# Mutating a minibinder against a bacterial nuclease family protein

The target was a bacterial protein of the PD-(D/E)XK nuclease superfamily.

Target sequence: MDIIITYNNYKYIIEMKIWRGQKYHEKGIKQLCDYLEINDLDKGYLVIFNFNKNKEYKEELINADGKDIVAILV

Starting minibinder: DNSARIRVERPDGEPPVTLTLEALSLTPDGTRLRFRATAEEDRTGEVAAALLEVYIDDDEQRVVIYPGARTEEEAEALGERRLIPGLNIRAV

This is the structural model for those sequences.
């Protein structure tokens, strides 16, 4: 779920999704980068929920297509 | 609107998940917007949550994320959701 937050003159893009494996994750990062470009933004945020019993909380810093993405696995 | 919600279907008979982002508060100093991000798995009732703090007037556009149960406690301490003037949340 791609979410645009607009507060006065500020705009933020946050994507929320469910972990479906590394290939899906990599595809999701590309889609977020394309969406950031359309909105003329350099930074985006990705909140990923994982219901697998062996999950691990982590933060991943990603630079892709000139965009900075902070991904949090919850 | 100060919240967005979507139901996500999953493959291979996995339960659907409802994803919600909801605005909680603007800090008294006006520098941070707080949101709760929630995922609830259908049939099992399992919930994962995080609190997000979005820094306003920050050239670095920081968002800080607090995963886990601490977020639920903070949301309860903040009380009922309030409409924040000038705030718009839109799911795509």
């Amino acid at each position: 779920m791609d979410i645009i937050i607009t507060y006065n003159n500020y705009k933020y893009i946050i994507e929320m999704k469910i972990w479906r494996g590394q290939k899906y994750h990599e595809k999701g990062i590309k889609q977020l980068c394309d969406y950031l470009e359309i909105n003329d933004l350099d930074k985006g945020y990705l909140v990923i929920f994982n219901f697998n019993k062996n999950k691990e909380y982590k933060e991943e810093l990603i630079n892709a297509d000139g965009k900075d993405i902070v991904a949090i696995l919850v | 609107d100060n919240s967005a919600r979507i139901r996500v279907e999953r493959p291979d008979g996995e339960p659907p998940v409802t994803l919600t982002l909801e605005a909680l508060s603007l800090t008294p100093d006006g520098t941070r917007l707080r949101f709760r991000a929630t995922a609830e798995e259908d049939r099992t009732g399992e919930v994962a949550a995080a609190l997000l703090e979005v820094y306003i007037d920050d050239d670095e556009q920081r968002v800080v994320i607090y995963p886990g149960a601490r977020t639920e406690e903070e949301a309860e301490a903040l009380g009922e959701r309030r409409l924040i003037p000038g705030l718009n949340i839109r799911a795509v």

All structures and binding effects described here were predicted by computation, and none was measured.

## The edge strand and the contacts with target M1 and F51

Round 1 made the binder mutations Y55N/L87K. Y55 had formed a backbone hydrogen bond to target Y12, and L87, in strand 6, had rested against target Y7. The pair was predicted to impair binding and was dropped. N55 preserved the hydrogen bond, but K87 found no lasting partner. The binder shifted, gaining some packing elsewhere while N88 and R90 lost their backbone pairing with target T6 and I4. Leucine may have held this edge strand in place, although neither mutation was tested alone.

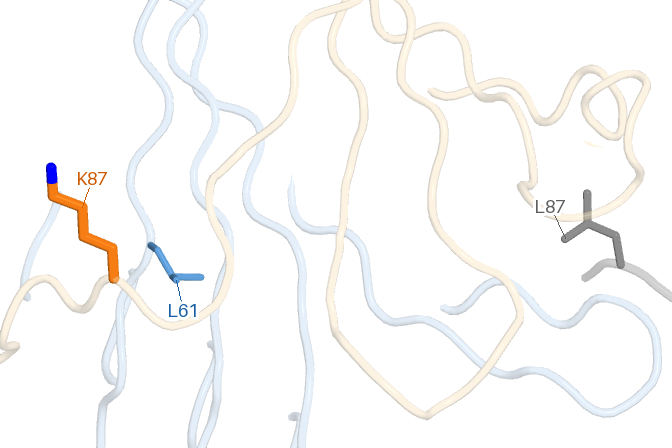
L87K is shown near target L61, with the old binder laid onto the new pose, the old side chain gray, the new one orange and the target blue. In every panel, a dashed line is a polar contact in that particular model; a bond that most other predictions lack is treated as absent in the text.

Round 2 tried R5V/E46L. Binder R5 had only grazed target M1, while E46 had lain against target F51. The predicted effect was strongly negative compared with the starting design. The variant could not be placed reliably on the target, so there were no contacts to show which mutation was responsible.

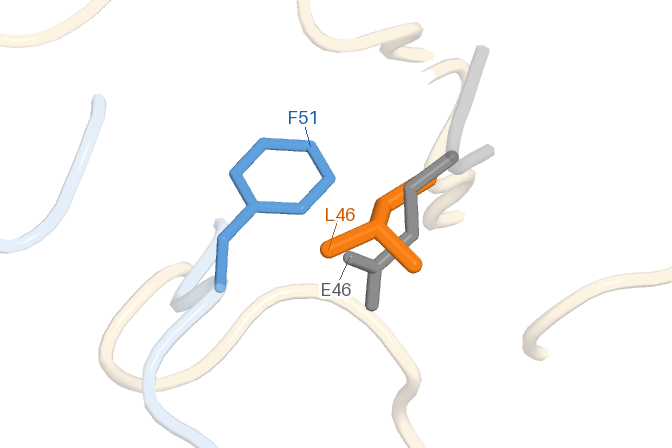
E46L is overlaid on the earlier pose beside target F51.

In round 3, I6V shortened a strand 1 side chain that touched target M1. Predicted binding was essentially unchanged, and isoleucine stayed. Valine still reached M1, suggesting that this contact did not need the extra carbon.

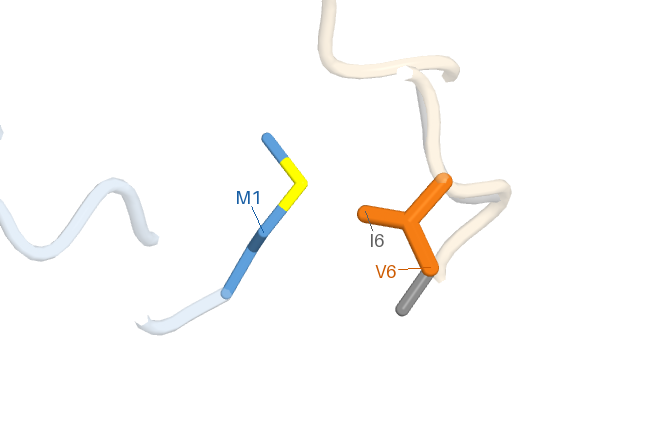
I6V is shown with target M1.

## The sheet facing target M16, F49 and F51

Round 4 introduced A39T in strand 3, where alanine had nestled against target F49 and F51. The mutation was predicted to impair binding severely, and no dependable complex emerged. Threonine branches close to the backbone and carries a hydroxyl, which may have fitted poorly beside the aromatic rings.

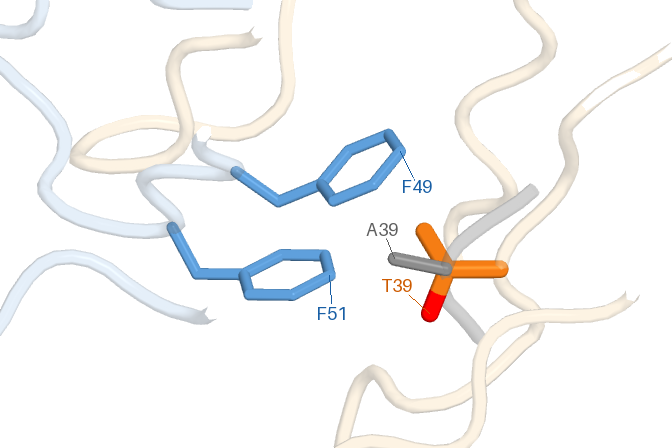
A39T is overlaid on the earlier pose with target F49 and F51.

Round 5 replaced the same alanine, beside the same rings, through A39R. The predicted effect was again strongly negative, with the binder's placement uncertain. Threonine and arginine differ in shape and charge, but both are larger and more polar than alanine, so the site probably favored a small nonpolar group.

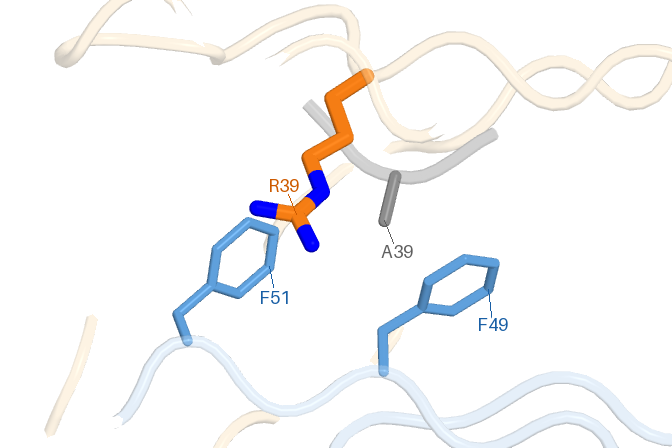
A39R is overlaid on the earlier pose with target F49 and F51.

Round 6 moved along the strand to A37Y, at an alanine that had contacted target M16. This was predicted to impair binding greatly, and it gave no trustworthy binding mode. Residues two apart in a strand point the same way, so A37 shared a face with A39 and may have had no room for a ring. Both alanines were retained.

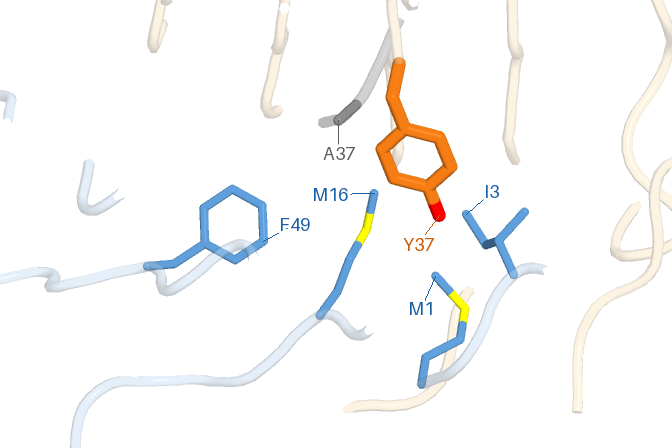
A37Y is shown among target M1, I3, M16 and F49.

Round 7 combined A4S/A48E. Binder A4 had brushed target M1, and A48, in strand 4, had sat against target F49. The predicted effect was neutral, and the pair was not kept. S4 remained marginal, whereas E48 touched F49 and F51 and formed a salt bridge with target K55. The cost of stripping water from a carboxylate may have offset those added contacts.

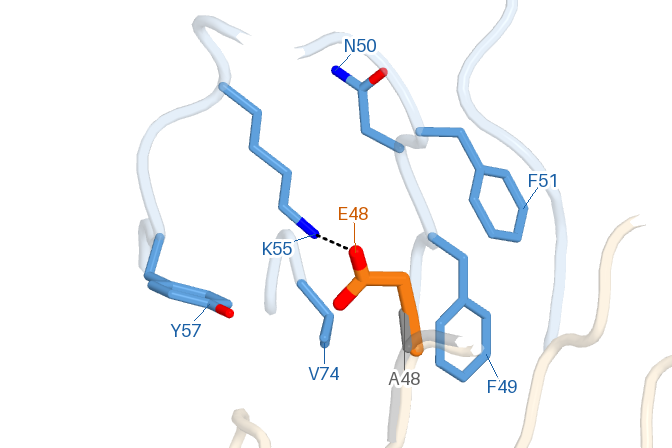
A48E is shown with target F49, F51, K55 and their neighbors.

## The loops near target Y10, K43 and Y7

Round 8 tested D57S in a loop where aspartate had leaned on target Y10. Predicted binding stayed about level, so D57 remained. Serine hardly reached Y10, but binder D58 gained a hydrogen bond to it, while V92 lost its packing against target D2. These gains and losses may have balanced.

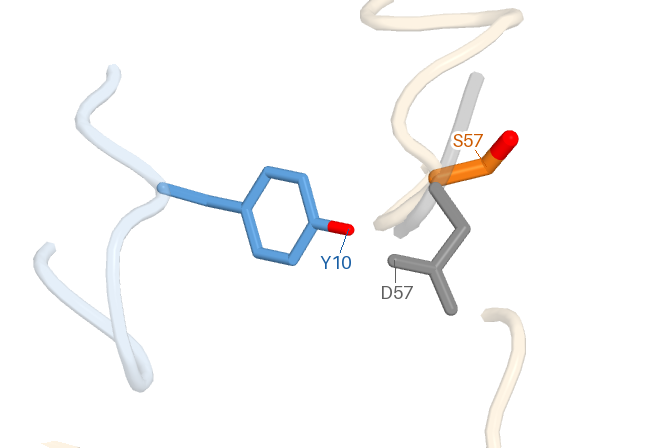
D57S is shown beside target Y10.

In round 9, E60M replaced a loop glutamate that had a backbone hydrogen bond to target K43. The mutation was predicted neither to improve nor to impair binding and was set aside. Methionine made no persistent contact, which suggested that the original bond contributed little.

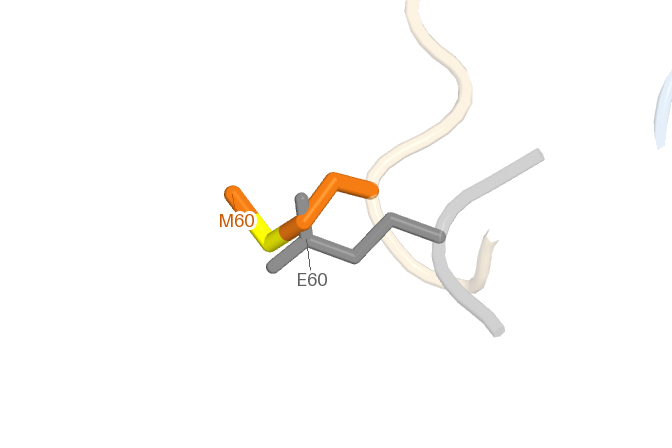
E60M is shown with the old binder laid onto the new pose and no target residue close enough to draw.

Round 10 made P85V in the loop leading into strand 6, where proline had only skimmed target Y7. The predicted effect was large and negative, and the complex could not be modelled with confidence. So faint a contact did not explain the result. Proline restricts the backbone, however, and may have shaped the loop that positioned the edge strand.

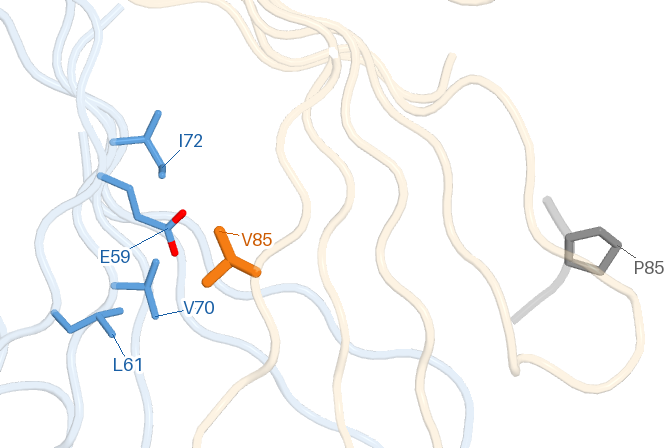
P85V is overlaid on the earlier pose, with target E59, L61, V70 and I72 drawn.

## The rim beside target F51 and Y7

Round 11 tried E40R, at a strand 3 glutamate with no stable target contact. It was predicted to improve binding, and the variant replaced the start as the best design so far. R40 touched target F51 only lightly, too little to explain the gain. Reversing a charge on this acidic binder might have eased repulsion within its own surface.

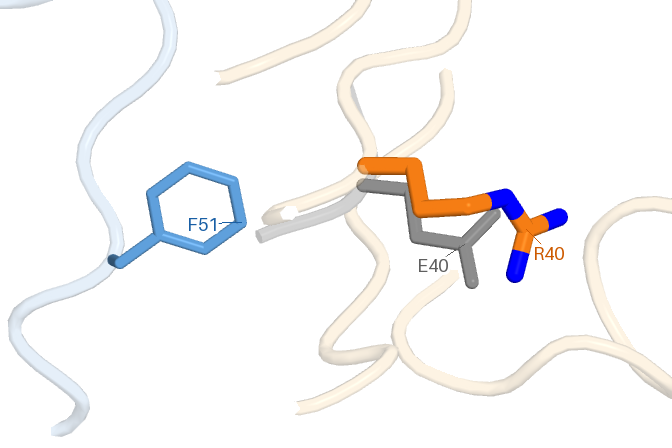
E40R is shown near target F51.

Round 12 added E41D to the E40R design, in which E41 only grazed target F51. The predicted effect was negligible, and the mutation was left out. The shorter aspartate settled more fully against F51, but that closer contact apparently counted for little.

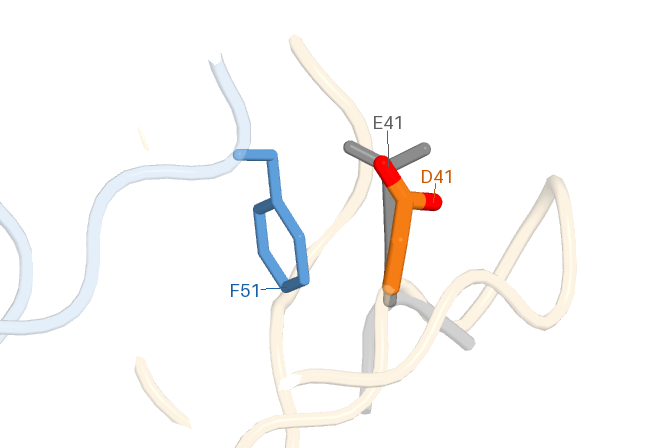
E41D is shown beside target F51.

Round 13 paired L26V/E73A. Binder L26 had just reached target Y7, and E73, in the helix, had no regular partner on the target. Predicted binding was similar to that of the best design so far, and neither mutation was adopted. V26 still brushed Y7 and A73 stayed out of contact, consistent with both sites being peripheral.

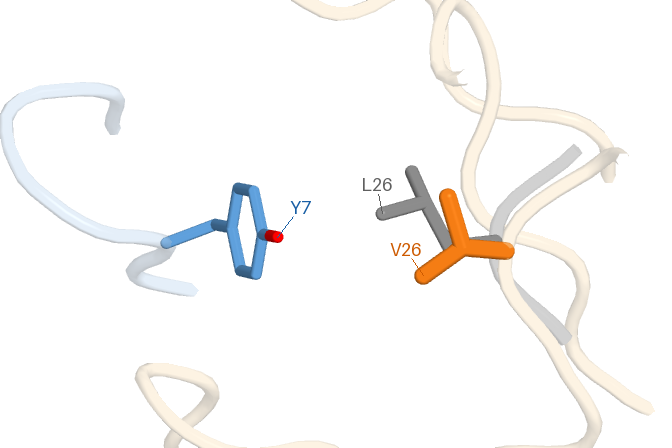
L26V is shown near target Y7.

## Across the hydrophobic face

Round 14 placed A50E in strand 4, where alanine had made slight contact with target V74. It was predicted to impair binding sharply. Glutamate pressed against V74 and the binder shifted. L21 and F35 lost target I5, and L33 traded target Y7 for Y12, while I6 and L26 gained packing against target I3 and Y7. A longer, charged side chain on this nonpolar surface probably pushed the sheet into a poorer fit.

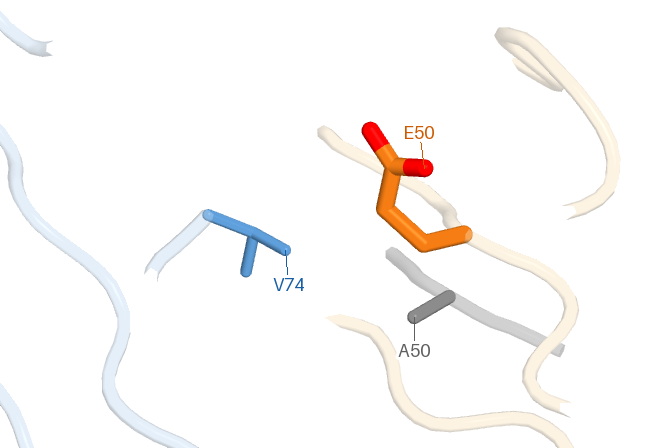
A50E is shown against target V74.

Round 15 tested E41D/I65V. Binder E41 had lightly touched target F51, and I65, in strand 5, had rested on target I72. The predicted effect was neutral, and the pair was not carried forward. D41 again lay against F51 and V65 kept I72, while A48 and L52 lost contact with target F49 and I14. Since E41D alone had also been neutral, the smaller valine seemed to be tolerated.

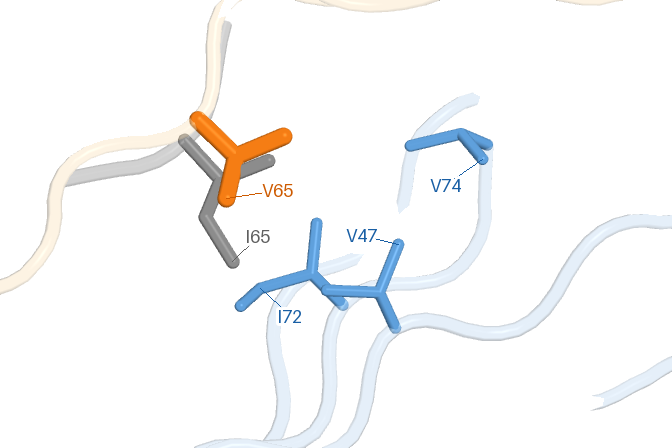
I65V is shown with target V47, I72 and V74.

In round 16, L19I altered the branching of a strand 2 residue lying against target M16 and F49. Binding was predicted to remain much the same, so leucine stayed. Isoleucine held both contacts and added target K17 and I18, but binder A48 lost F49. The packing appeared to be redistributed without a net gain.

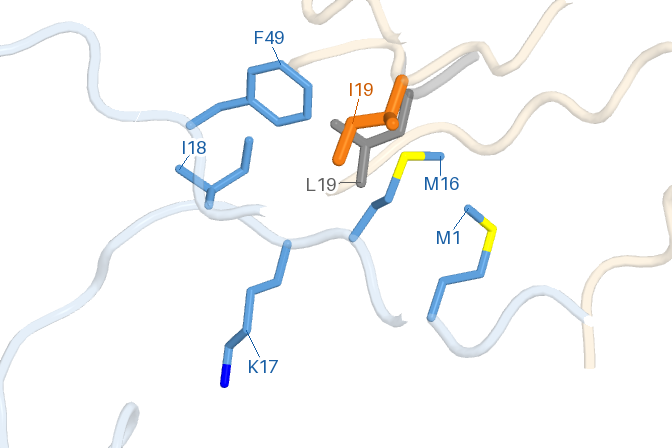
L19I is shown with target M1, M16, K17, I18 and F49.

Round 17 made A39L/G86A. Binder A39 had fitted against target F49 and F51, and the backbone of G86 had hydrogen bonded to that of target N8. The predicted effect was strongly negative, leaving no reliable structure of the complex. Leucine is nonpolar, so excess size was the simplest explanation covering all three replacements of A39. Losing a flexible loop glycine could also have contributed, and the two effects could not be separated.

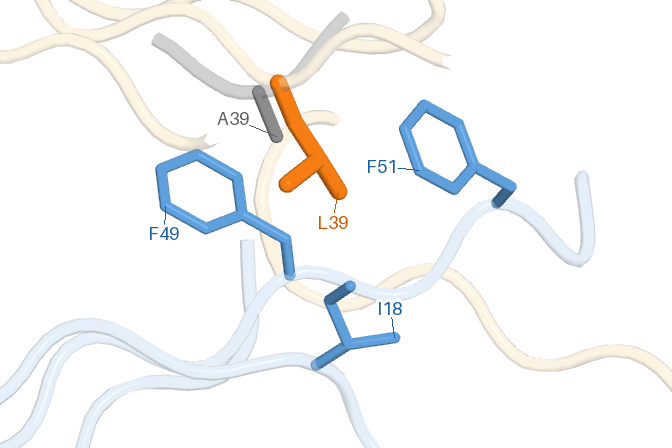
A39L is overlaid on the earlier pose with target I18, F49 and F51.

## Around target I5 and K55

Round 18 introduced F35L/Y66E. Binder F35, in strand 3, had contacted target I5, while Y66, in strand 5, had no sustained contact. The pair was predicted to improve binding and joined E40R in the best design so far. L35 still met I5, E66 did not engage the target, and binder L33 lost its packing against target Y7. Leucine may have fitted more easily, or the new surface charge may have helped, but the contacts did not settle which.

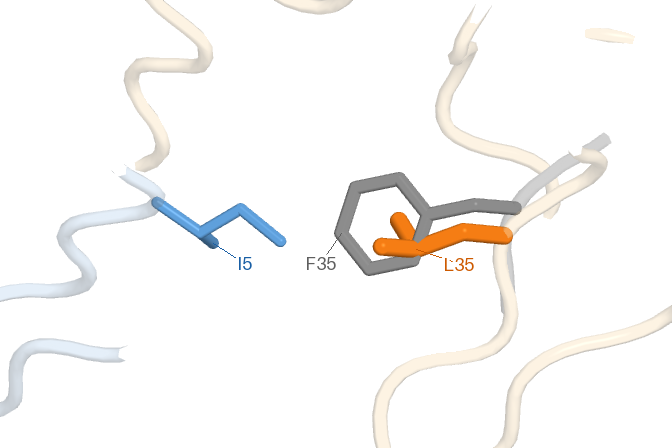
F35L is shown against target I5.

Round 19 tried R70E/P85D, both in loops. Binder R70 had sat close to the similarly charged target K55, and P85 had grazed target Y7. The pair was predicted to impair binding greatly and was discarded. E70 made only glancing contact with K55, as did D85 with Y7. Removing a repulsion would ordinarily help, so the earlier P85V result made the lost proline the likelier cause, although R70E was never tested alone.

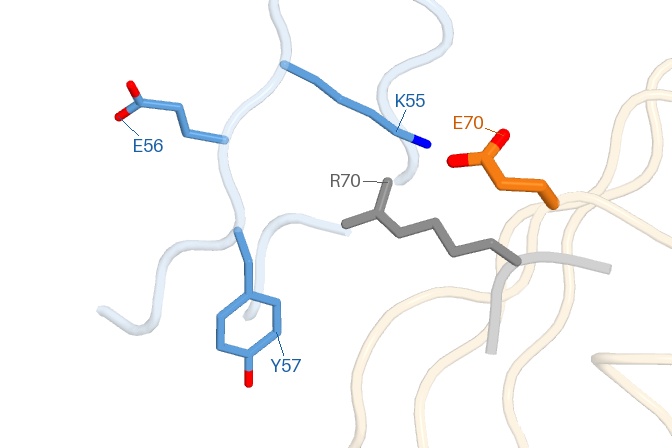
R70E is shown near target K55, E56 and Y57.

## The whole interface

The best design overall came from round 18. It carried F35L/E40R/Y66E and was predicted to bind far better than the start, with a confidently modelled interface.

Final minibinder: DNSARIRVERPDGEPPVTLTLEALSLTPDGTRLRLRATAREDRTGEVAAALLEVYIDDDEQRVVIEPGARTEEEAEALGERRLIPGLNIRAV

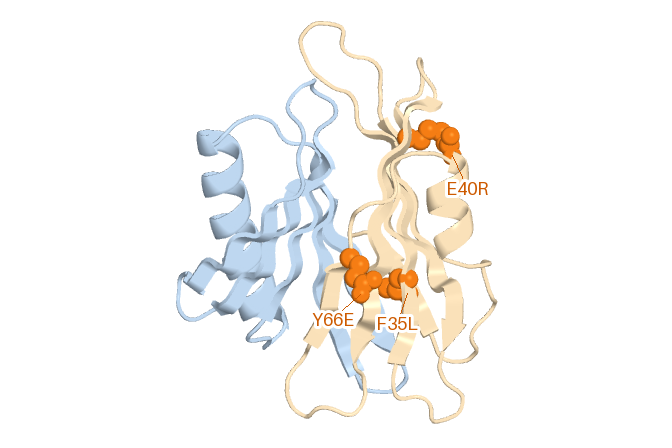
The final complex is shown with the target pale blue, the binder pale orange and the side chains of F35L/E40R/Y66E as orange spheres.

For this target, the predictions favored a nonpolar sheet with medium aliphatic side chains. Binder L19 met target M16 and F49, L21 and L35 met I5, L52 met I14, and V63 and I65 met Y45. Conservative swaps at binder positions 6, 19 and 65 were tolerated. At the edge, the backbones of binder G86, N88, R90 and V92 paired with target N8, T6, I4 and D2, with binder L87 against target Y7.

The predictions also favored alanine at binder positions 37, 39 and 50, facing target M16, the F49 and F51 rings, and V74, and proline at position 85. Arginine at position 40 was favored on its own, whereas L35 and E66 were supported only as a pair. They argued against adding bulk or charge at those alanines, replacing the proline or disturbing the edge strand, and gave no reason to prefer a mutation merely because it added contacts.